Substitutions in a nanobody directed against a cupin domain-containing protein

The target was a cupin domain-containing protein from Actinomycetota, modelled with this sequence: MAEYTVVKISEVADQAANLGHDPEQFEIRFLRNDLGCEHCGVSLARYSPGFAADGHSHNQQEEIYLLVSGRAQALVGENEVVELEPWTAIRVPPETPRALRGVGEEDAIFVKIGAPNTGPGDGRGVPEGFGWQD

The starting binder was a nanobody, numbered sequentially rather than by an antibody scheme: AVQLQASGGGFVQPGGSLRLSCAASGFTFSYAIINWFRQAPGKEREFVSEIRGADGSTYYADSVKGRFTISRDNSKNTVYLQMNSLRAEDTATYYCAKKGFDLDGENPFYYWGQGTQVTVSS

Modelled complex:
Amino acid sequence: MAEYTVVKISEVADQAANLGHDPEQFEIRFLRNDLGCEHCGVSLARYSPGFAADGHSHNQQEEIYLLVSGRAQALVGENEVVELEPWTAIRVPPETPRALRGVGEEDAIFVKIGAPNTGPGDGRGVPEGFGWQD
Amino acid sequence: AVQLQASGGGFVQPGGSLRLSCAASGFTFSYAIINWFRQAPGKEREFVSEIRGADGSTYYADSVKGRFTISRDNSKNTVYLQMNSLRAEDTATYYCAKKGFDLDGENPFYYWGQGTQVTVSS
Repeated sequence: MAEYTVVKISEVADQAANLGHDPEQFEIRFLRNDLGCEHCGVSLARYSPGFAADGHSHNQQEEIYLLVSGRAQALVGENEVVELEPWTAIRVPPETPRALRGVGEEDAIFVKIGAPNTGPGDGRGVPEGFGWQD
Repeated sequence: AVQLQASGGGFVQPGGSLRLSCAASGFTFSYAIINWFRQAPGKEREFVSEIRGADGSTYYADSVKGRFTISRDNSKNTVYLQMNSLRAEDTATYYCAKKGFDLDGENPFYYWGQGTQVTVSS
């Protein structure tokens, strides 16, 4: 007997407004619970052109951001800017501060992956001085 | 970068009032979830109040209900905490914070601003 779960992302609700973001600027759909994942989290995120999400870090969770469409930049560590094009992944260790923003004229579409599932208290803000310099 | 600056603290007699302000920048303010916390010397930082951007909902710790009112002015990117009927137990450094969420949206964390001191003494 094969056990598996299929989720159509278009049927998973956008949580941007509930999480304090403008749905015109940002979209986030969480797949972990709908898929029944035990060890990792997966989300789809949309960044409108020019939108920059707040930076953060983690205590334990490693994250990967796979850019699928559009253009984006990652700000990492001590404000290093990394240019991302479609079908490029960036892995960020837990402690490294990071932020993403969309650039160009199209929405930037990411698949975001994190493991392990840590429960409460893993996320943190960023050090003083971390931020986009332009 | 998320920036938050609390101000408006001071010395006040019991039963008095103060209004704290939290000036914000570096994010889309109108949707943001903003909290007030406080910390007295030798104690852990504790929740005071929350205002949500999407539906305007407000929440209060039991110890301040009916005495404190949180509000926001989107035209000024500012959150306020009106504190009435102040008591000695309200003496603390007050902080405003922007609420953030982890990858699956269930585990909050905070971007902290600088605090402002409130001292209630006769």

All structures and binding outcomes were computed predictions, and none was measured.

The Asp102Gly/Leu103Ile variant was predicted to perform better against the target than the starting design. In CDR3, Asp102 had grazed target Phe30 and His58, and glycine kept only the marginal contact with Phe30. Ile103 lay against target Gly41, Lys112, Ile113 and Gly114, as leucine had. Shedding a little-used charge or reshaping the hydrophobic side chain may have helped, but the effects could not be separated. This variant became the template, the design on which further substitutions were made.

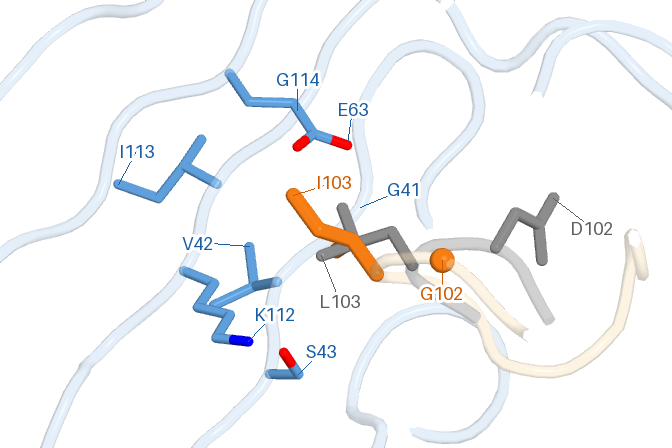
Asp102Gly/Leu103Ile is shown near target Gly41, Lys112, Ile113 and Gly114, with old side chains gray, new ones orange and target residues blue. Here and below, any dashes link polar atoms that lie close in one sampled model; a bond that most other predictions lack is treated as absent in the text.

Relative to the template, Tyr111Phe was predicted to leave the nanobody a poorer binder. Tyr111 in CDR3 had rested against target Asp54, Gly55 and Gly125 and hydrogen-bonded to the Gly55 backbone. Phenylalanine, lacking the hydroxyl, retained only the Asp54 contact. New hydrogen bonds from binder Asn107 apparently did not compensate, and tyrosine was kept.

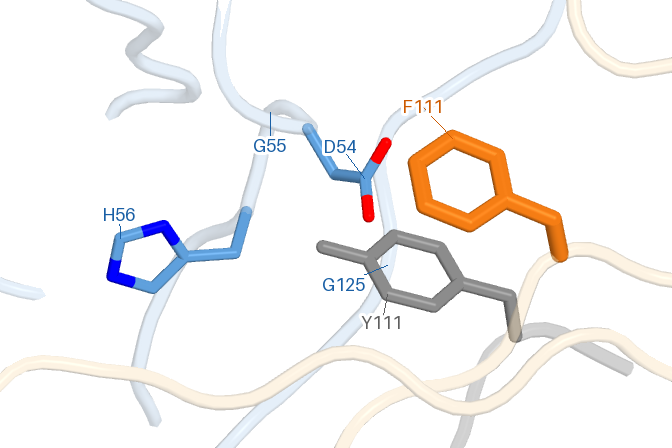
Tyr111Phe is shown with target Asp54, Gly55, His56 and Gly125.

The computed effect of Phe109Trp on binding was favorable. Both residues at this CDR3 position met target His56, Gly123 and Arg124, so the larger indole may have covered the same loop surface more fully. Elsewhere, binder Thr28 regained a hydrogen bond to target Gln25 seen in the starting design. Trp109 was carried into the template.

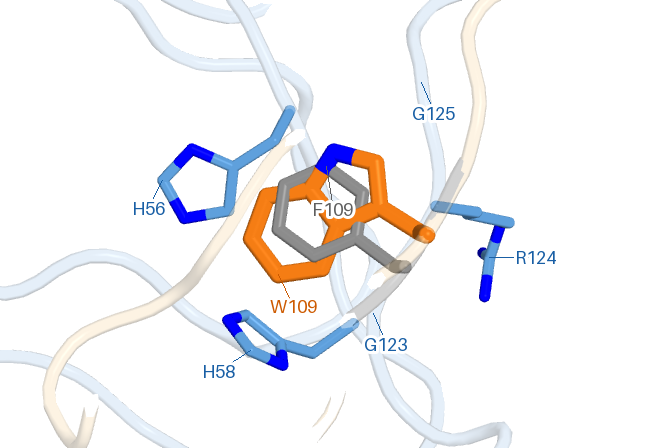
Phe109Trp is shown with target His56, Gly123 and Arg124.

The Arg52Ser/Ala54Val variant was expected to bind far less avidly than the template. In CDR2, Arg52 had hydrogen-bonded to the backbone of target Asn18, whereas serine found no stable partner. Valine, like alanine, sat against target Ala17. The loss of arginine's reach was a plausible cause, although crowding by valine could not be excluded. Neither substitution was kept.

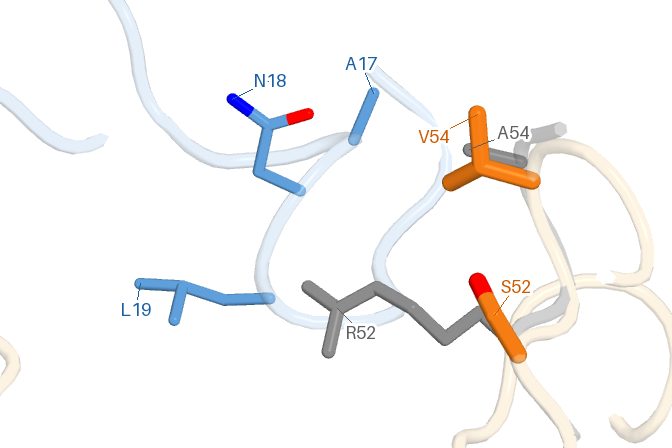
Arg52Ser/Ala54Val is shown with target Ala17, Asn18 and Leu19.

According to the prediction, the Ile33Arg variant bound worse than the template. Ile33 in CDR1 had lain against target Leu19 and Gly20. Arginine kept Leu19 and added a hydrogen bond to the target Asn18 backbone, but gave up Gly20, while binder Asn107 lost its bond to target Thr118. A compact nonpolar residue seemed better suited here, and isoleucine stayed.

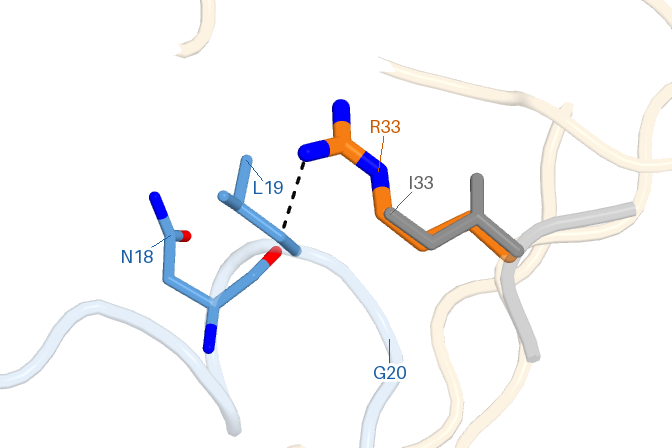
Ile33Arg is shown with target Asn18, Leu19 and Gly20.

In this binder, Thr28Tyr/Tyr111Arg greatly reduced predicted binding. Position 28 in CDR1 exchanged its hydrogen bond to target Gln25 for contact with target Asp22. Arg111 held none of tyrosine's contacts with target Asp54, Gly55 and Gly125, even though its charge complemented the aspartate. Binder Val2 also lost target Asp54, and binder Asn107 changed partners. Either substitution could have been responsible, and both were discarded.

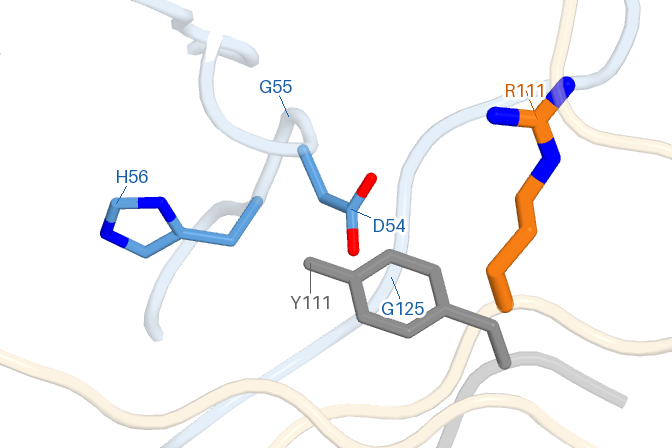
Tyr111Arg is shown with target Asp54, Gly55, His56 and Gly125.

Against the target, the Asn107Arg variant was predicted to perform far worse than the template. Asn107 in CDR3 had hydrogen-bonded to the backbone of target Thr118 and lain along Gly119 and Pro120 of the same loop. Arginine retained only Pro120, and binder Tyr111 no longer sat against target Gly55. The long, charged side chain probably fitted this loop poorly, and it was not adopted.

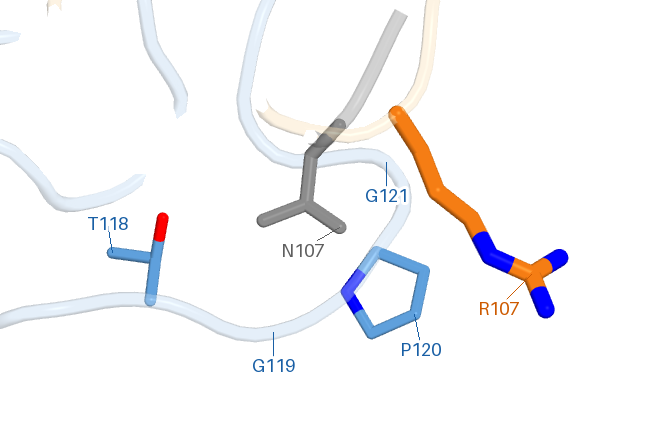
Asn107Arg is shown with target Thr118, Gly119, Pro120 and Gly121.

Phe101His/Asp104Arg was predicted to make the nanobody a much poorer binder than the template. In CDR3, Phe101 had contacted target Leu19, and Asp104 had formed a salt bridge with target Arg32. The variant could not be placed reliably on the target, leaving its contacts unknown. Repulsion between the arginines and a more polar ring beside leucine were both possible causes. The template was unchanged.

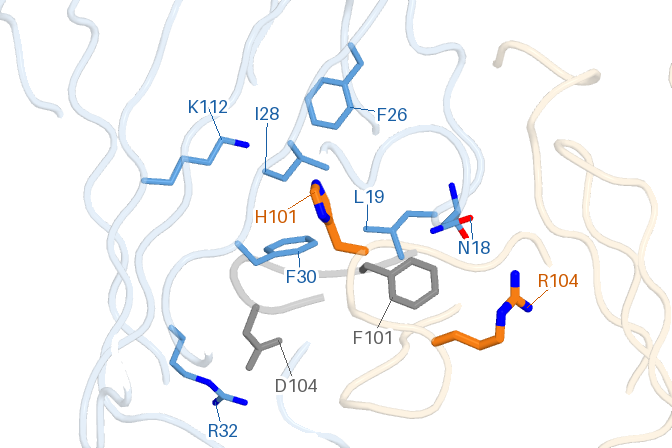
Phe101His/Asp104Arg is superimposed on the template's pose, near target Leu19, Phe30 and Arg32.

The computed effect of Tyr31Asn/Gly105Glu was strongly unfavorable. Tyr31 in CDR1 had spanned target Gly20, His21, Asp22 and Pro23, while Gly105 in CDR3 had only brushed target Leu19 and Phe30. No dependable arrangement emerged for the variant, which was dropped. Asparagine may have been too small to cover the loop, or glutamate may have brought bulk and charge too near hydrophobic residues.

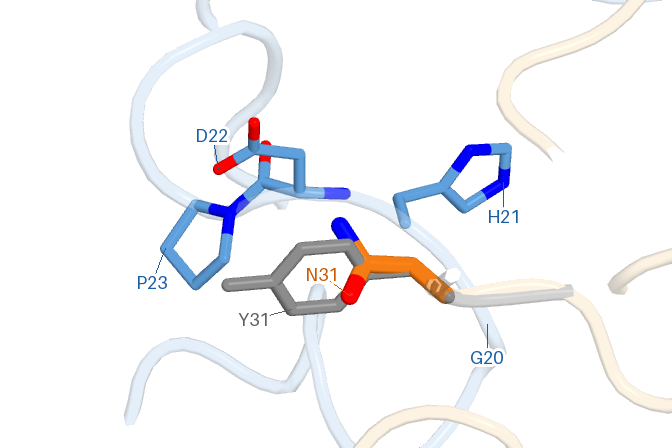
Tyr31Asn is shown with target Gly20, His21, Asp22 and Pro23.

The Asp104Glu variant was expected to bind much less avidly than the template. Glutamate still touched target Arg32, reached target Gly41 and hydrogen-bonded to target Gln61, but the salt bridge to Arg32 disappeared. Because the charge was conserved, this suggested that one extra methylene group had carried the carboxylate out of position. Aspartate was retained.

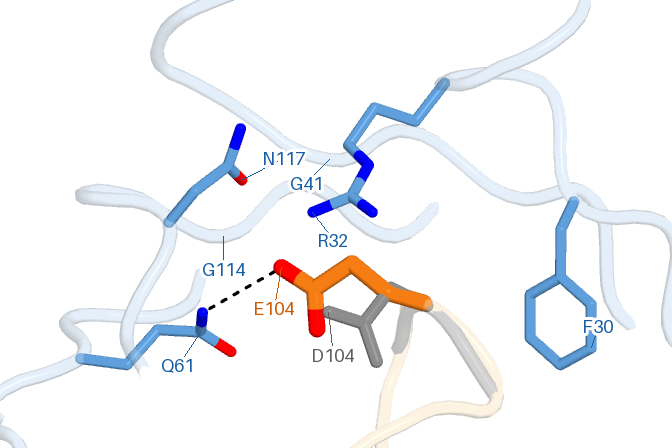
Asp104Glu is shown with target Arg32, Gly41 and Gln61.

According to the prediction, the Asn107Asp variant bound far worse than the template. Aspartate preserved the contacts with target Gly119 and Pro120 but lost the hydrogen bond to the target Thr118 backbone. It resembles asparagine in size, yet is charged and lacks the amide's hydrogen-bond donor. Together with the arginine result, this pointed to a preference for a short, neutral donor, and asparagine stayed.

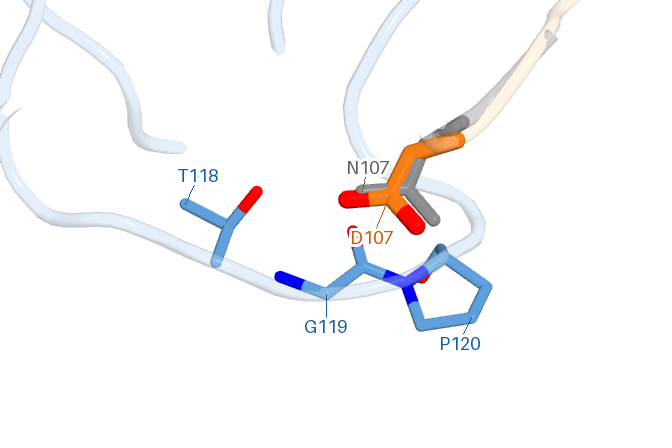
Asn107Asp is shown with target Thr118, Gly119 and Pro120.

Introduced into the template, Phe101Met/Asp104Gln sharply reduced modelled binding. Methionine kept target Leu19 and added target Phe26, but glutamine only skimmed target Phe30 and Arg32, with no salt bridge. Binder Val2, Glu106 and Asn107 also lost interactions. The result was consistent with a need for Asp104, although methionine's share was unresolved. Neither substitution was carried forward.

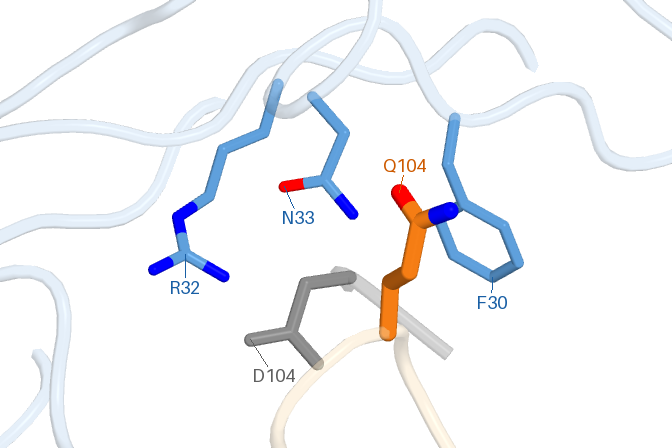
Asp104Gln is shown with target Phe30, Arg32 and Asn33.

The Ala32Leu/Asp104Gly variant was predicted to perform far worse against the target than the template. Its placement was too uncertain for contacts to be assigned. Glycine removed the carboxylate that had paired with target Arg32. Binder Ala32 in CDR1 had scarcely reached target Gly20, but a bulkier leucine might also have disturbed its own loop. The pair was set aside.

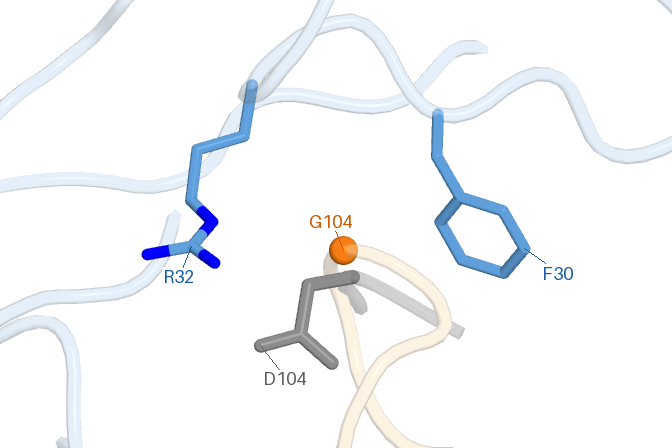
Asp104Gly is shown with target Phe30 and Arg32.

Relative to the template, Tyr31Val/Tyr111Phe was predicted to leave a much poorer binder. The tyrosines had covered target Gly20 to Pro23 and bonded to the target Gly55 backbone, respectively, and without them no reliable complex was obtained. Tyr111Phe alone had been less harmful, albeit on an earlier template, suggesting that losing the ring at position 31 added to the damage. Both tyrosines remained.

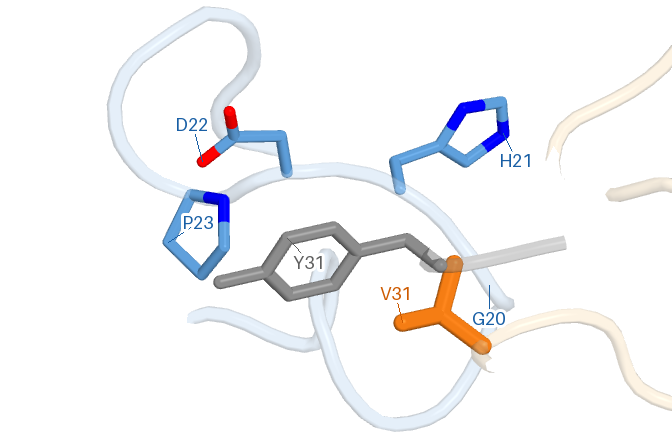
Tyr31Val is shown with target Gly20, His21, Asp22 and Pro23.

For binding to the target, Trp109Arg was computed to be strongly unfavorable. Arginine still contacted target His56 and Arg124 and gained a hydrogen bond to His56, but lost target Gly123. Binder Val2, Glu106 and Asn107 lost interactions as well. A broad aromatic face probably suited this surface better than a flexible cation beside Arg124, and tryptophan was kept.

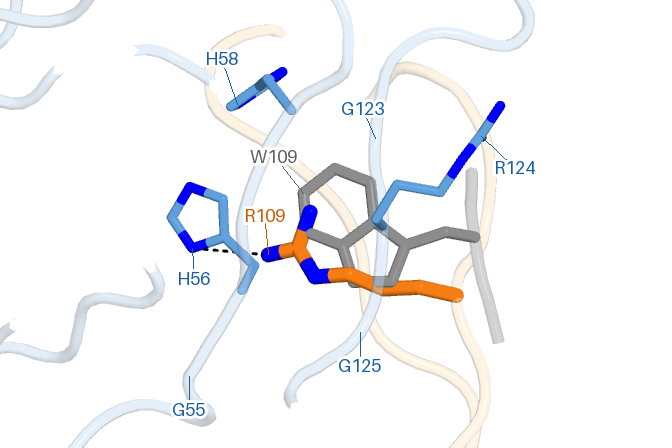
Trp109Arg is shown with target His56, Gly123 and Arg124.

The best design overall carried Asp102Gly/Leu103Ile/Phe109Trp. Its interface was modelled with confidence, and it was predicted to bind far better than the starting design. Its sequence was: AVQLQASGGGFVQPGGSLRLSCAASGFTFSYAIINWFRQAPGKEREFVSEIRGADGSTYYADSVKGRFTISRDNSKNTVYLQMNSLRAEDTATYYCAKKGFGIDGENPWYYWGQGTQVTVSS

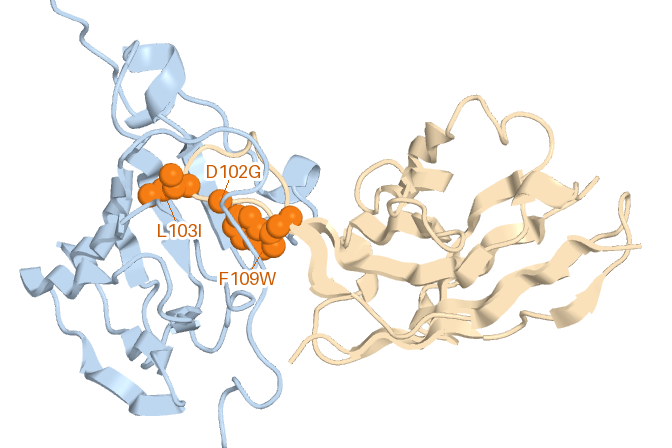
The final complex is shown with the target pale blue, the binder pale orange and side chains that differ from the start as orange spheres.

Taken together, the predictions favored an interface carried largely by CDR3. They preferred aspartate at binder position 104 to pair with target Arg32, asparagine at 107 to bond to the target backbone around Thr118, a large aromatic at 109 against target His56, Gly123 and Arg124, and tyrosine at 111 to reach the target Gly55 backbone. Binder Gly102 and Ile103 were favored as a pair, and nonpolar Ile33 was preferred to arginine beside target Leu19. Support for binder Tyr31, Arg52 and Phe101 came only from double substitutions, while the salt bridges from binder Lys98 to target Asp54 and from binder Glu106 to target Arg32 went untested.

The predictions disfavored lengthening the acid at 104, removing the hydroxyl at 111, and introducing arginine at 33 or 109 or either charge at 107. Every variant that neutralized or reversed the charge at 104 also fared poorly. New hydrogen bonds often appeared in poorer variants, so the predictions favored preserving the existing polar contacts while refining the hydrophobic and aromatic packing around them.